Engineer: The site on our target, a minor capsid protein from Treponema, features a tryptophan on a strand, with helices nearby. The binder is a 91-residue minibinder.

Target: MSKKVFELAAKLDFDTAKIMQKINKNASAAQKRLDAAVLADSNKYCPMQTGTLQKSAIIATVIGSGRISWVTPYARKQYYEYPSKRHNRNPNATGKWFETAKARRMKEWERIANEGYREAGK

Starting binder: MIFFEVILDNSDEGEKKKKGFDFLQDPVREDLKELAKEIFKKLKKKEAIAVPNVNEDRAEAVAEYYEEMGGKPLEVLKNEKGEIIFRRKKQ

In silico complex, binder last:
């Protein structure tokens, strides 16, 4: 890639930069609302003995990142090898609790994202 | 449109992200069209335009909208700082 092309465009176009700032700000706001909703909906189906699994996601997840983590040593087994021999106090529990929530809530998540973007732009 | 990695256990390895940003449809689409309109106006007088803080997926969408408005095909280039450069393709 030629240095000459970059120097001809070296001064950032301020008008286009402002449009991108709006997009990035609004998308970030939408992602935060979405992460919170996805975490809450997924935890509705997460197996519970002491609540450690659910709490691990609340603690480990950075709202706005698009990354939701369940970080206990047995999270993978409970996700893929459900039902487990472990005691479970959540009557709604399933394995693959993110995928279960997605199957049931995907349209609401879509609505939340688009509303979040739109509201941030007000 | 939703970006998610689901990480299980204490590993840094997670499930690969799905497409996320495309899920934000109508309002983002309109704002990207506005950006394409500004680029169309400026490329009448400039060879290239640098736009900061835009990811590659959004840049490709802007290039598509630019062509829909009657613009010539755009190259989407990236400098060492990660800034997107829009330039008309040769020919």
């Amino acid at each position: 890639m030629s240095k000459k092309v970059f120097e001809l465009a070296a001064k950032l176009d301020f008008d286009t930069a402002k449009i991108m700032q709006k997009i990035n700000k609004n998308a970030s706001a939408a992602q935060k609302r979405l992460d919170a909703a996805v975490l809450a909906d997924s935890n509705k189906y997460c197996p519970m003995q002491t609540g450690t699994l659910q709490k691990s996601a609340i603690i480990a997840t950075v709202i706005g990142s698009g990354r939701i983590s369940w970080v206990t040593p047995y999270a993978r087994k409970q996700y893929y090898e459900y039902p487990s021999k472990r005691h479970n106090r959540n009557p709604n529990a399933t394995g693959k609790w993110f995928e279960t929530a997605k199957a049931r809530r995907m349209k609401e998540w879509e609505r939340i994202a688009n509303e979040g973007y739109r509201e941030a732009g007000k | 449109m939703i970006f998610f990695e689901v990480i299980l256990d204490n590993s840094d390895e997670g499930e690969k992200k799905k497409k996320g940003f495309d899920f934000l449809q109508d309002p983002v689409r309109e704002d990207l069209k506005e950006l394409a309109k500004e680029i169309f106006k400026k490329l009448k007088k400039k060879e290239a335009i640098a736009v900061p803080n835009v990811n590659e997926d959004r840049a490709e969408a802007v290039a598509e909208y630019y062509e829909e408005m009657g613009g010539k095909p755009l190259e989407v280039l990236k400098n060492e700082k990660g800034e997107i450069i829009f330039r008309r393709k040769k020919q």

Analyst: That tryptophan is the target's W70, whose strand pairs with the binder's first strand and following loop. The binder's first helix lies along target I19 and I23. Every structure and binding outcome here is computed rather than measured.

Engineer: Should N10D with L32N be considered a gain-of-binding variant?

Analyst: No, predicted binding is neutral. Binder loop residue N10 only grazes target V71 and T72, and aspartate makes no lasting contact. In the first helix, L32N gives up target I23. Both contacts seem dispensable, and the start remains the working design.

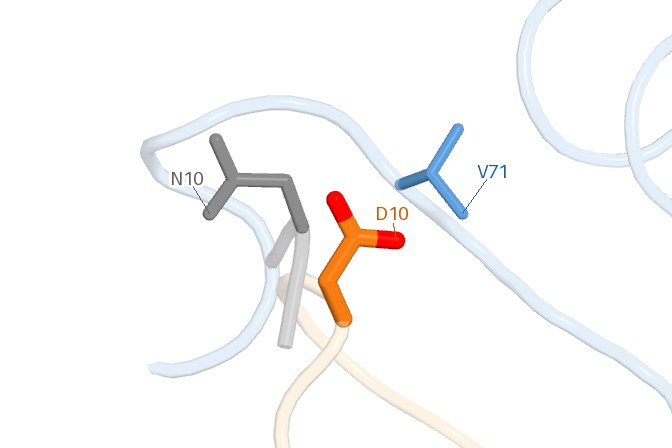
N10D beside target V71, with the old side chain gray, the new one orange and target residues blue. Dashes in these pictures mark polar contacts in a single prediction; some don't hold up in repeat predictions, and the text doesn't count them.

Engineer: Do L8G, Q25E and L32Q push affinity up or down?

Analyst: Neither direction, the prediction suggests. Loop residue L8 rests against target W70, Y79 and Y80, which glycine cannot reach. The first helix loses its Q25 backbone hydrogen bond to target N114. But the binder shifts, bringing its I2 against target D35 and V38, which may compensate. Nothing is kept.

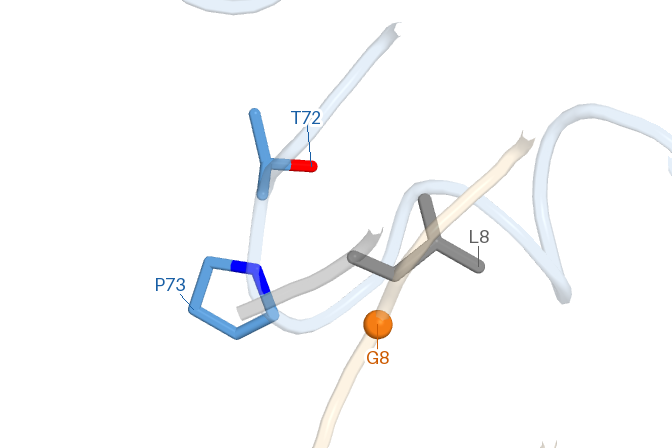
L8G near target T72 and P73, with the old binder overlaid on the new pose.

Engineer: Is the variant with D9Y, D31E and K42Y going to bind worse?

Analyst: Yes, far worse in the prediction, with no reliable placement. In the working design, loop residue D9 pairs its backbone with target W70. On the first helix, D31 engages target K22 and Y117, while K42 forms salt bridges with target D13 and D15. Tyrosine cannot supply that positive charge, though any of these replacements could be responsible.

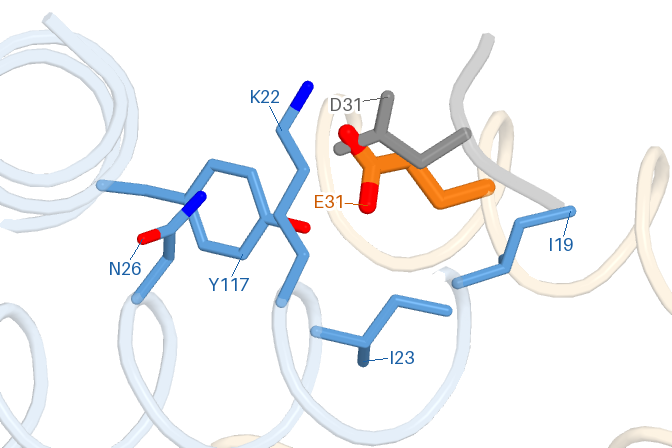
D31E amid target I19, K22, I23, N26 and Y117.

Engineer: Would F23Y with E38R count as a gain in binding?

Analyst: No, it is modelled as neutral, so we leave it. Loop residue F23 nestles among target M106, W109, E110 and A113, whereas tyrosine retains only M106. On the first helix, E38R removes a negative charge close to target D15 but loses target T16. Relieved repulsion might offset poorer packing.

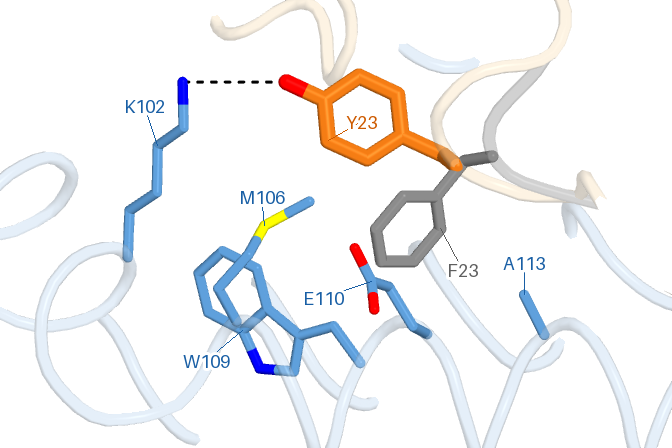
F23Y with target K102, M106, W109, E110 and A113.

Engineer: I'd welcome your opinion on whether M1E with K46E moves affinity up or down.

Analyst: Up, by a large predicted margin, and this becomes the working design. The terminal methionine has no stable contact, but glutamate forms a salt bridge with target R67 and touches V71. In a later loop, K46E surrenders a salt bridge to target D13.

The binder's first strand also slides: its E5 stops pairing with target G66 and I68, while its I2 pairs with target W70 and lies against A75 and Y79. The new charge pair plausibly anchors this alignment, although the replacements are not tested separately.

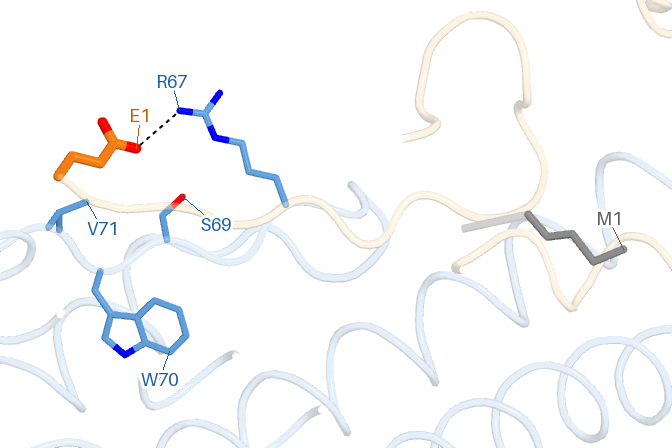
M1E with target R67, S69, W70 and V71, the old binder overlaid on the new pose.

Engineer: Will V6P, L32Y and L35A bind worse than that?

Analyst: Yes, the prediction is worse. V6, just past the first strand, pairs its backbone with target G66. Proline has no amide hydrogen to donate, and the pairing disappears. On the first helix, L35 covers target T16, I19 and M20, but alanine reaches only I19. These losses probably outweigh the new tyrosine's contact with target I23.

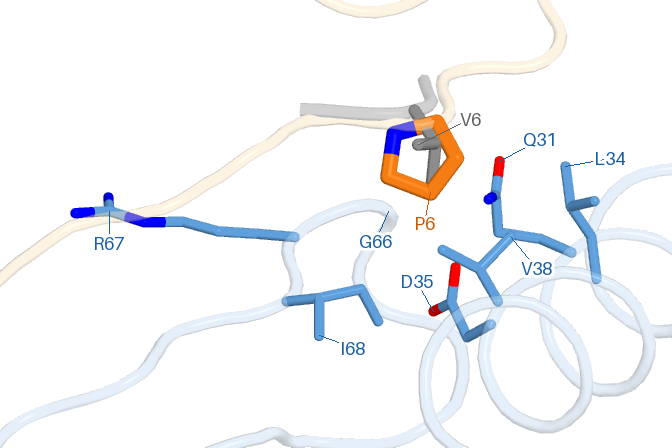
V6P among target Q31, L34, V38, G66 and I68.

Engineer: Is E1L with I49Y and I85L a gain-of-binding variant?

Analyst: No, predicted binding falls sharply, and no trustworthy complex emerges. Leucine cannot reproduce E1's salt bridge to target R67. I49, on the second strand, normally touches target D13, and I85, on the fourth, touches target A10. Losing the charge is one possible cause, but reshaping those strands could also matter.

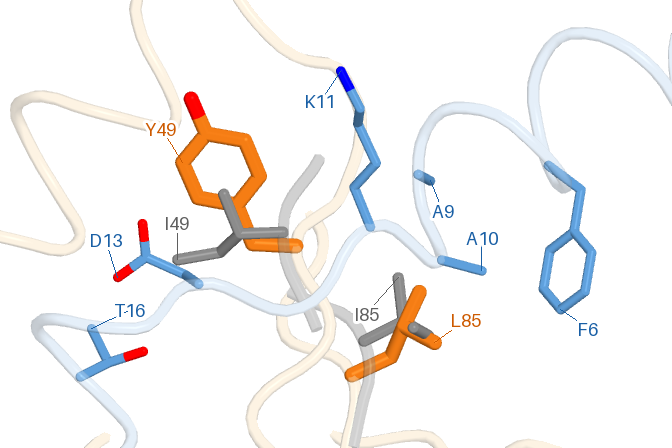
I49Y and I85L near target F6, A10 and D13, with the variant overlaid on the earlier pose.

Engineer: Which way do F4H, D31F and A50Y push affinity?

Analyst: Far down, as modelled, and the binder docks differently. First-strand F4 sits against target W70, Y79 and F98. The more polar histidine leaves W70 and Y79 and hydrogen-bonds to target D35. D31F forfeits the salt bridge to target K22 and hydrogen bond to Y117. Second-strand A50Y switches backbone partners from target K11 and D13 to A10 and L12. With so much disturbed, no single cause stands out.

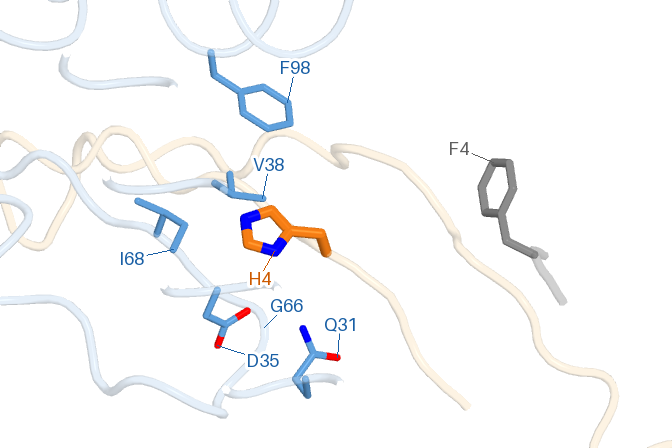
F4H near target D35, V38, I68 and F98, with the old binder overlaid on the new pose.

Engineer: Is F21Y with A50V going to bind worse?

Analyst: Yes, far worse by prediction. Loop residue F21 contacts target K102, M106 and W109, while tyrosine keeps K102 and trades the others for F98. Valine at binder position 50 keeps the backbone pairing with target K11 but loses D13. A hydroxyl may suit that greasy patch poorly, or the branched valine may crowd the pairing.

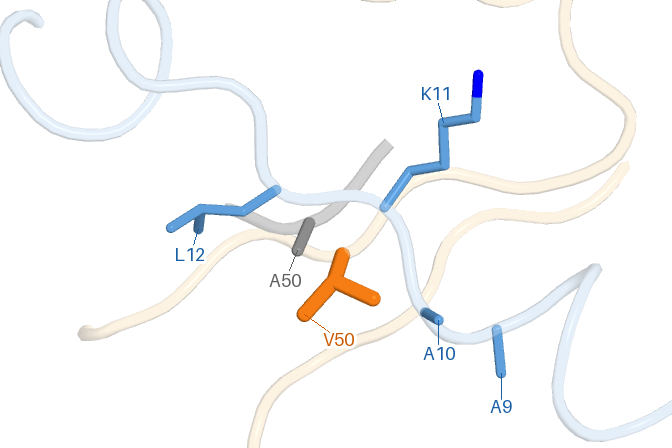
A50V beside target A9, A10, K11 and L12.

Engineer: Should E1M, F3D and A48F be expected to gain binding?

Analyst: No, they lose predicted binding. Methionine drops the salt bridge to target R67, and first-strand F3D leaves target R67 and S69 for a backbone bond to Q31. The strand slips, pulling binder I2 off target W70. The new loop phenylalanine reaches target L8 and A10, apparently without making up the loss.

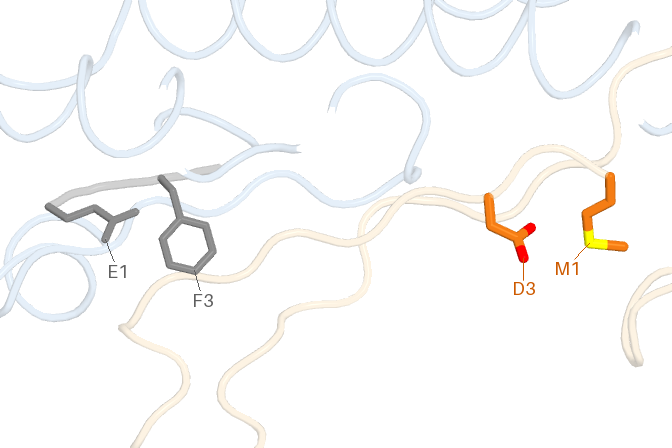
E1M and F3D, with the old binder overlaid on the new pose and no target residue close enough to draw.

Engineer: What about A50K with N53K: affinity up or down?

Analyst: Steeply down in the prediction. Lysine at binder position 50 preserves the backbone pairing, but loop replacement N53K loses a backbone hydrogen bond to target N24. The binder moves, and its E1 and I2 release target R67 and W70. Tyrosine, valine and lysine at position 50 all accompany large drops, suggesting limited room, though none appears alone.

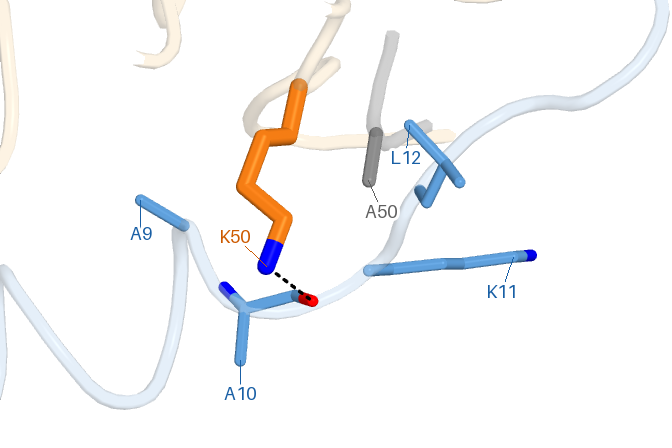
A50K beside target A9, A10, K11 and L12.

Engineer: Does E1M with K19Y bind worse?

Analyst: Yes, it is computed to be worse. Loop residue K19 merely brushes target K102, and tyrosine finds target F98. However, methionine again has no stable partner, and binder I2 leaves target W70, A75 and Y79. Binder E5 resumes its original pairing with target G66, consistent with E1 helping hold the newer alignment.

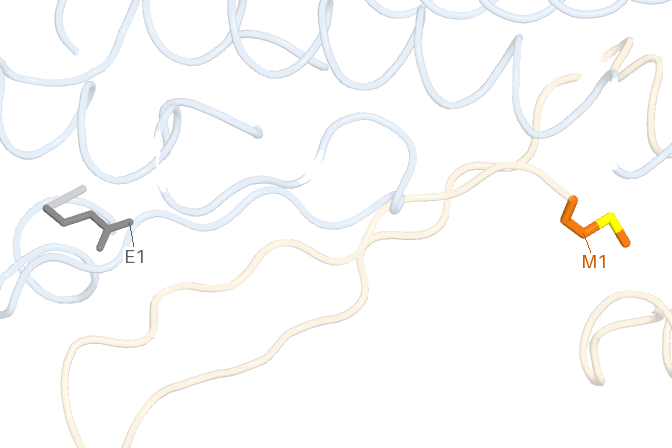
E1M, with the old binder overlaid on the new pose and no target residue within drawing range.

Engineer: Can E1M, F3T and I85W be called a gain-of-binding variant?

Analyst: No, modelled binding declines. The fourth-strand tryptophan adds target F6 to its contact with A10. But the salt bridge to target R67 goes, threonine abandons F3's contacts with target R67 and S69, and the strand slips again. Extra bulk at the edge does not appear to repay that.

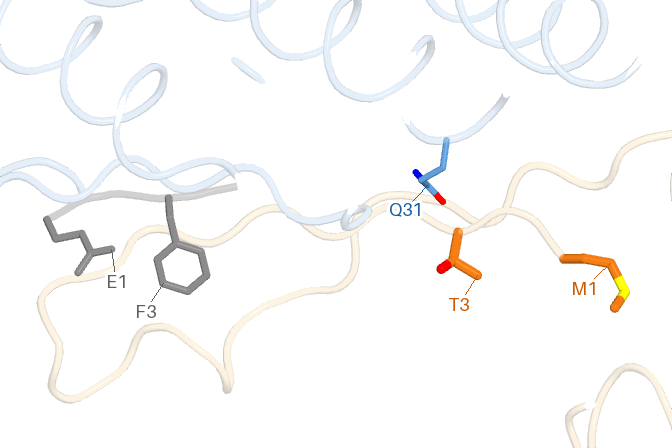
E1M and F3T with target Q31, the old binder overlaid on the new pose.

Engineer: Do I39P and R58L raise or lower affinity?

Analyst: They lower predicted affinity greatly. I39 only skims target T16, as does proline, but proline tends to disrupt a helix, and this one presents binder L35 and K42. On the second helix, R58L turns glancing contacts into packing against target M20 and N24. Binder E1 and I2 nevertheless lose target R67 and W70, which these local contacts do not explain.

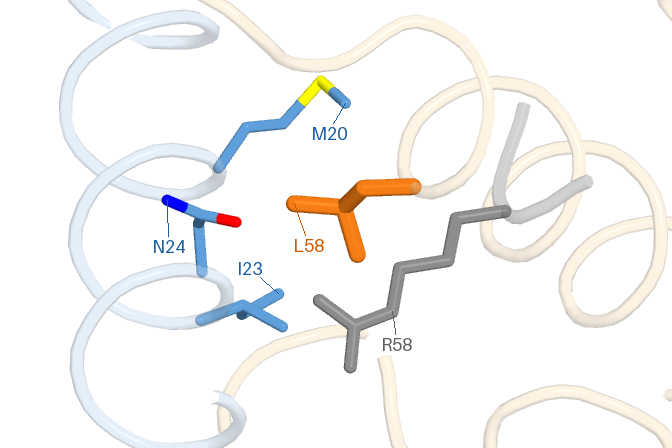
R58L with target M20, I23 and N24, the old binder overlaid on the new pose.

Engineer: Is the L24T, K42R and E47Q variant going to bind worse?

Analyst: Yes, worse as predicted. Loop residue L24 lies against target A30, A113, N114 and Y117, and threonine exchanges that for hydrogen bonds to target E110. K42R keeps the salt bridge to target D13 but not D15. Binder loop position 47 has no lasting contact either way. The first strand also loses its hold on target W70, so the cost is hard to assign.

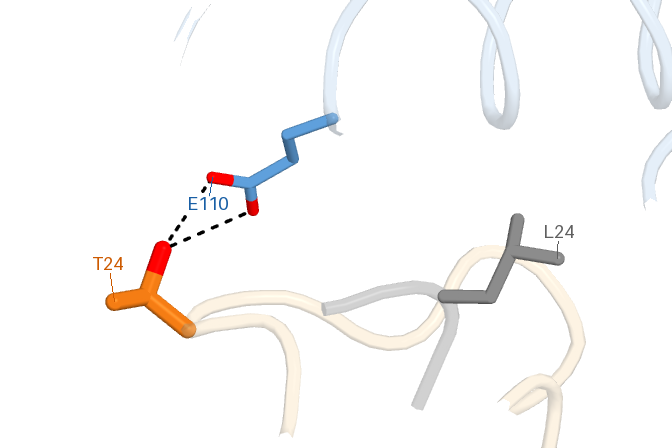
L24T with target E110, the old binder overlaid on the new pose.

Engineer: Should E5H, I7L and D57I be considered a gain-of-binding variant?

Analyst: Yes, it gains predicted binding, and all are kept. First-strand E5 only grazes target G66, whereas histidine lies against R67, perhaps stacking with it. Loop replacement I7L retains target G66, and neighbouring binder V6 gains target I68, though binder L8 loses target L34 and A113. Second-helix D57I makes no stable target contact. The contacts do not settle which replacement helps.

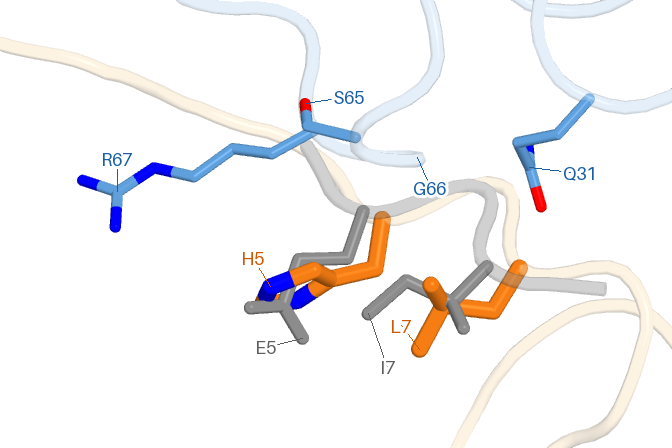
I7L and E5H near target Q31, S65, G66 and R67.

Engineer: Which design is best overall?

Analyst: That last one, carrying M1E, E5H, I7L, K46E and D57I. Its interface is confidently modelled, and its predicted binding is far better than the start's.

Final binder: EIFFHVLLDNSDEGEKKKKGFDFLQDPVREDLKELAKEIFKKLKKEEAIAVPNVNEIRAEAVAEYYEEMGGKPLEVLKNEKGEIIFRRKKQ

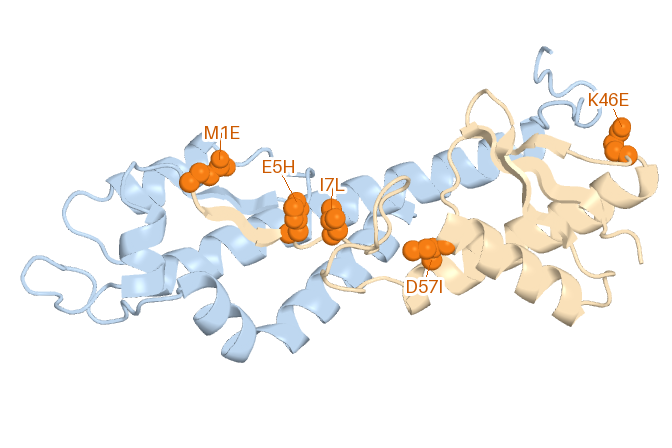
The final complex, with the target pale blue, the binder pale orange and side chains differing from the start as orange spheres.

Engineer: So what does this target want from a binder?

Analyst: The predictions favor a strand paired with target G66, I68 and W70. That means glutamate at binder position 1 for target R67, hydrophobic I2 and F4 against target W70 and Y79, and a free backbone amide at V6. Further along, they favor binder F21 near target M106, and a helix offering acidic D31 to target K22, nonpolar L35 to I19 and M20, and basic K42 to D13 and D15. Binder position 50 appears best left small.

They disfavor losing the terminal glutamate, proline at binder positions 6 or 39, and new side-chain contacts bought at the cost of the strand's alignment. Since replacements always come in groups, each preference remains an inference.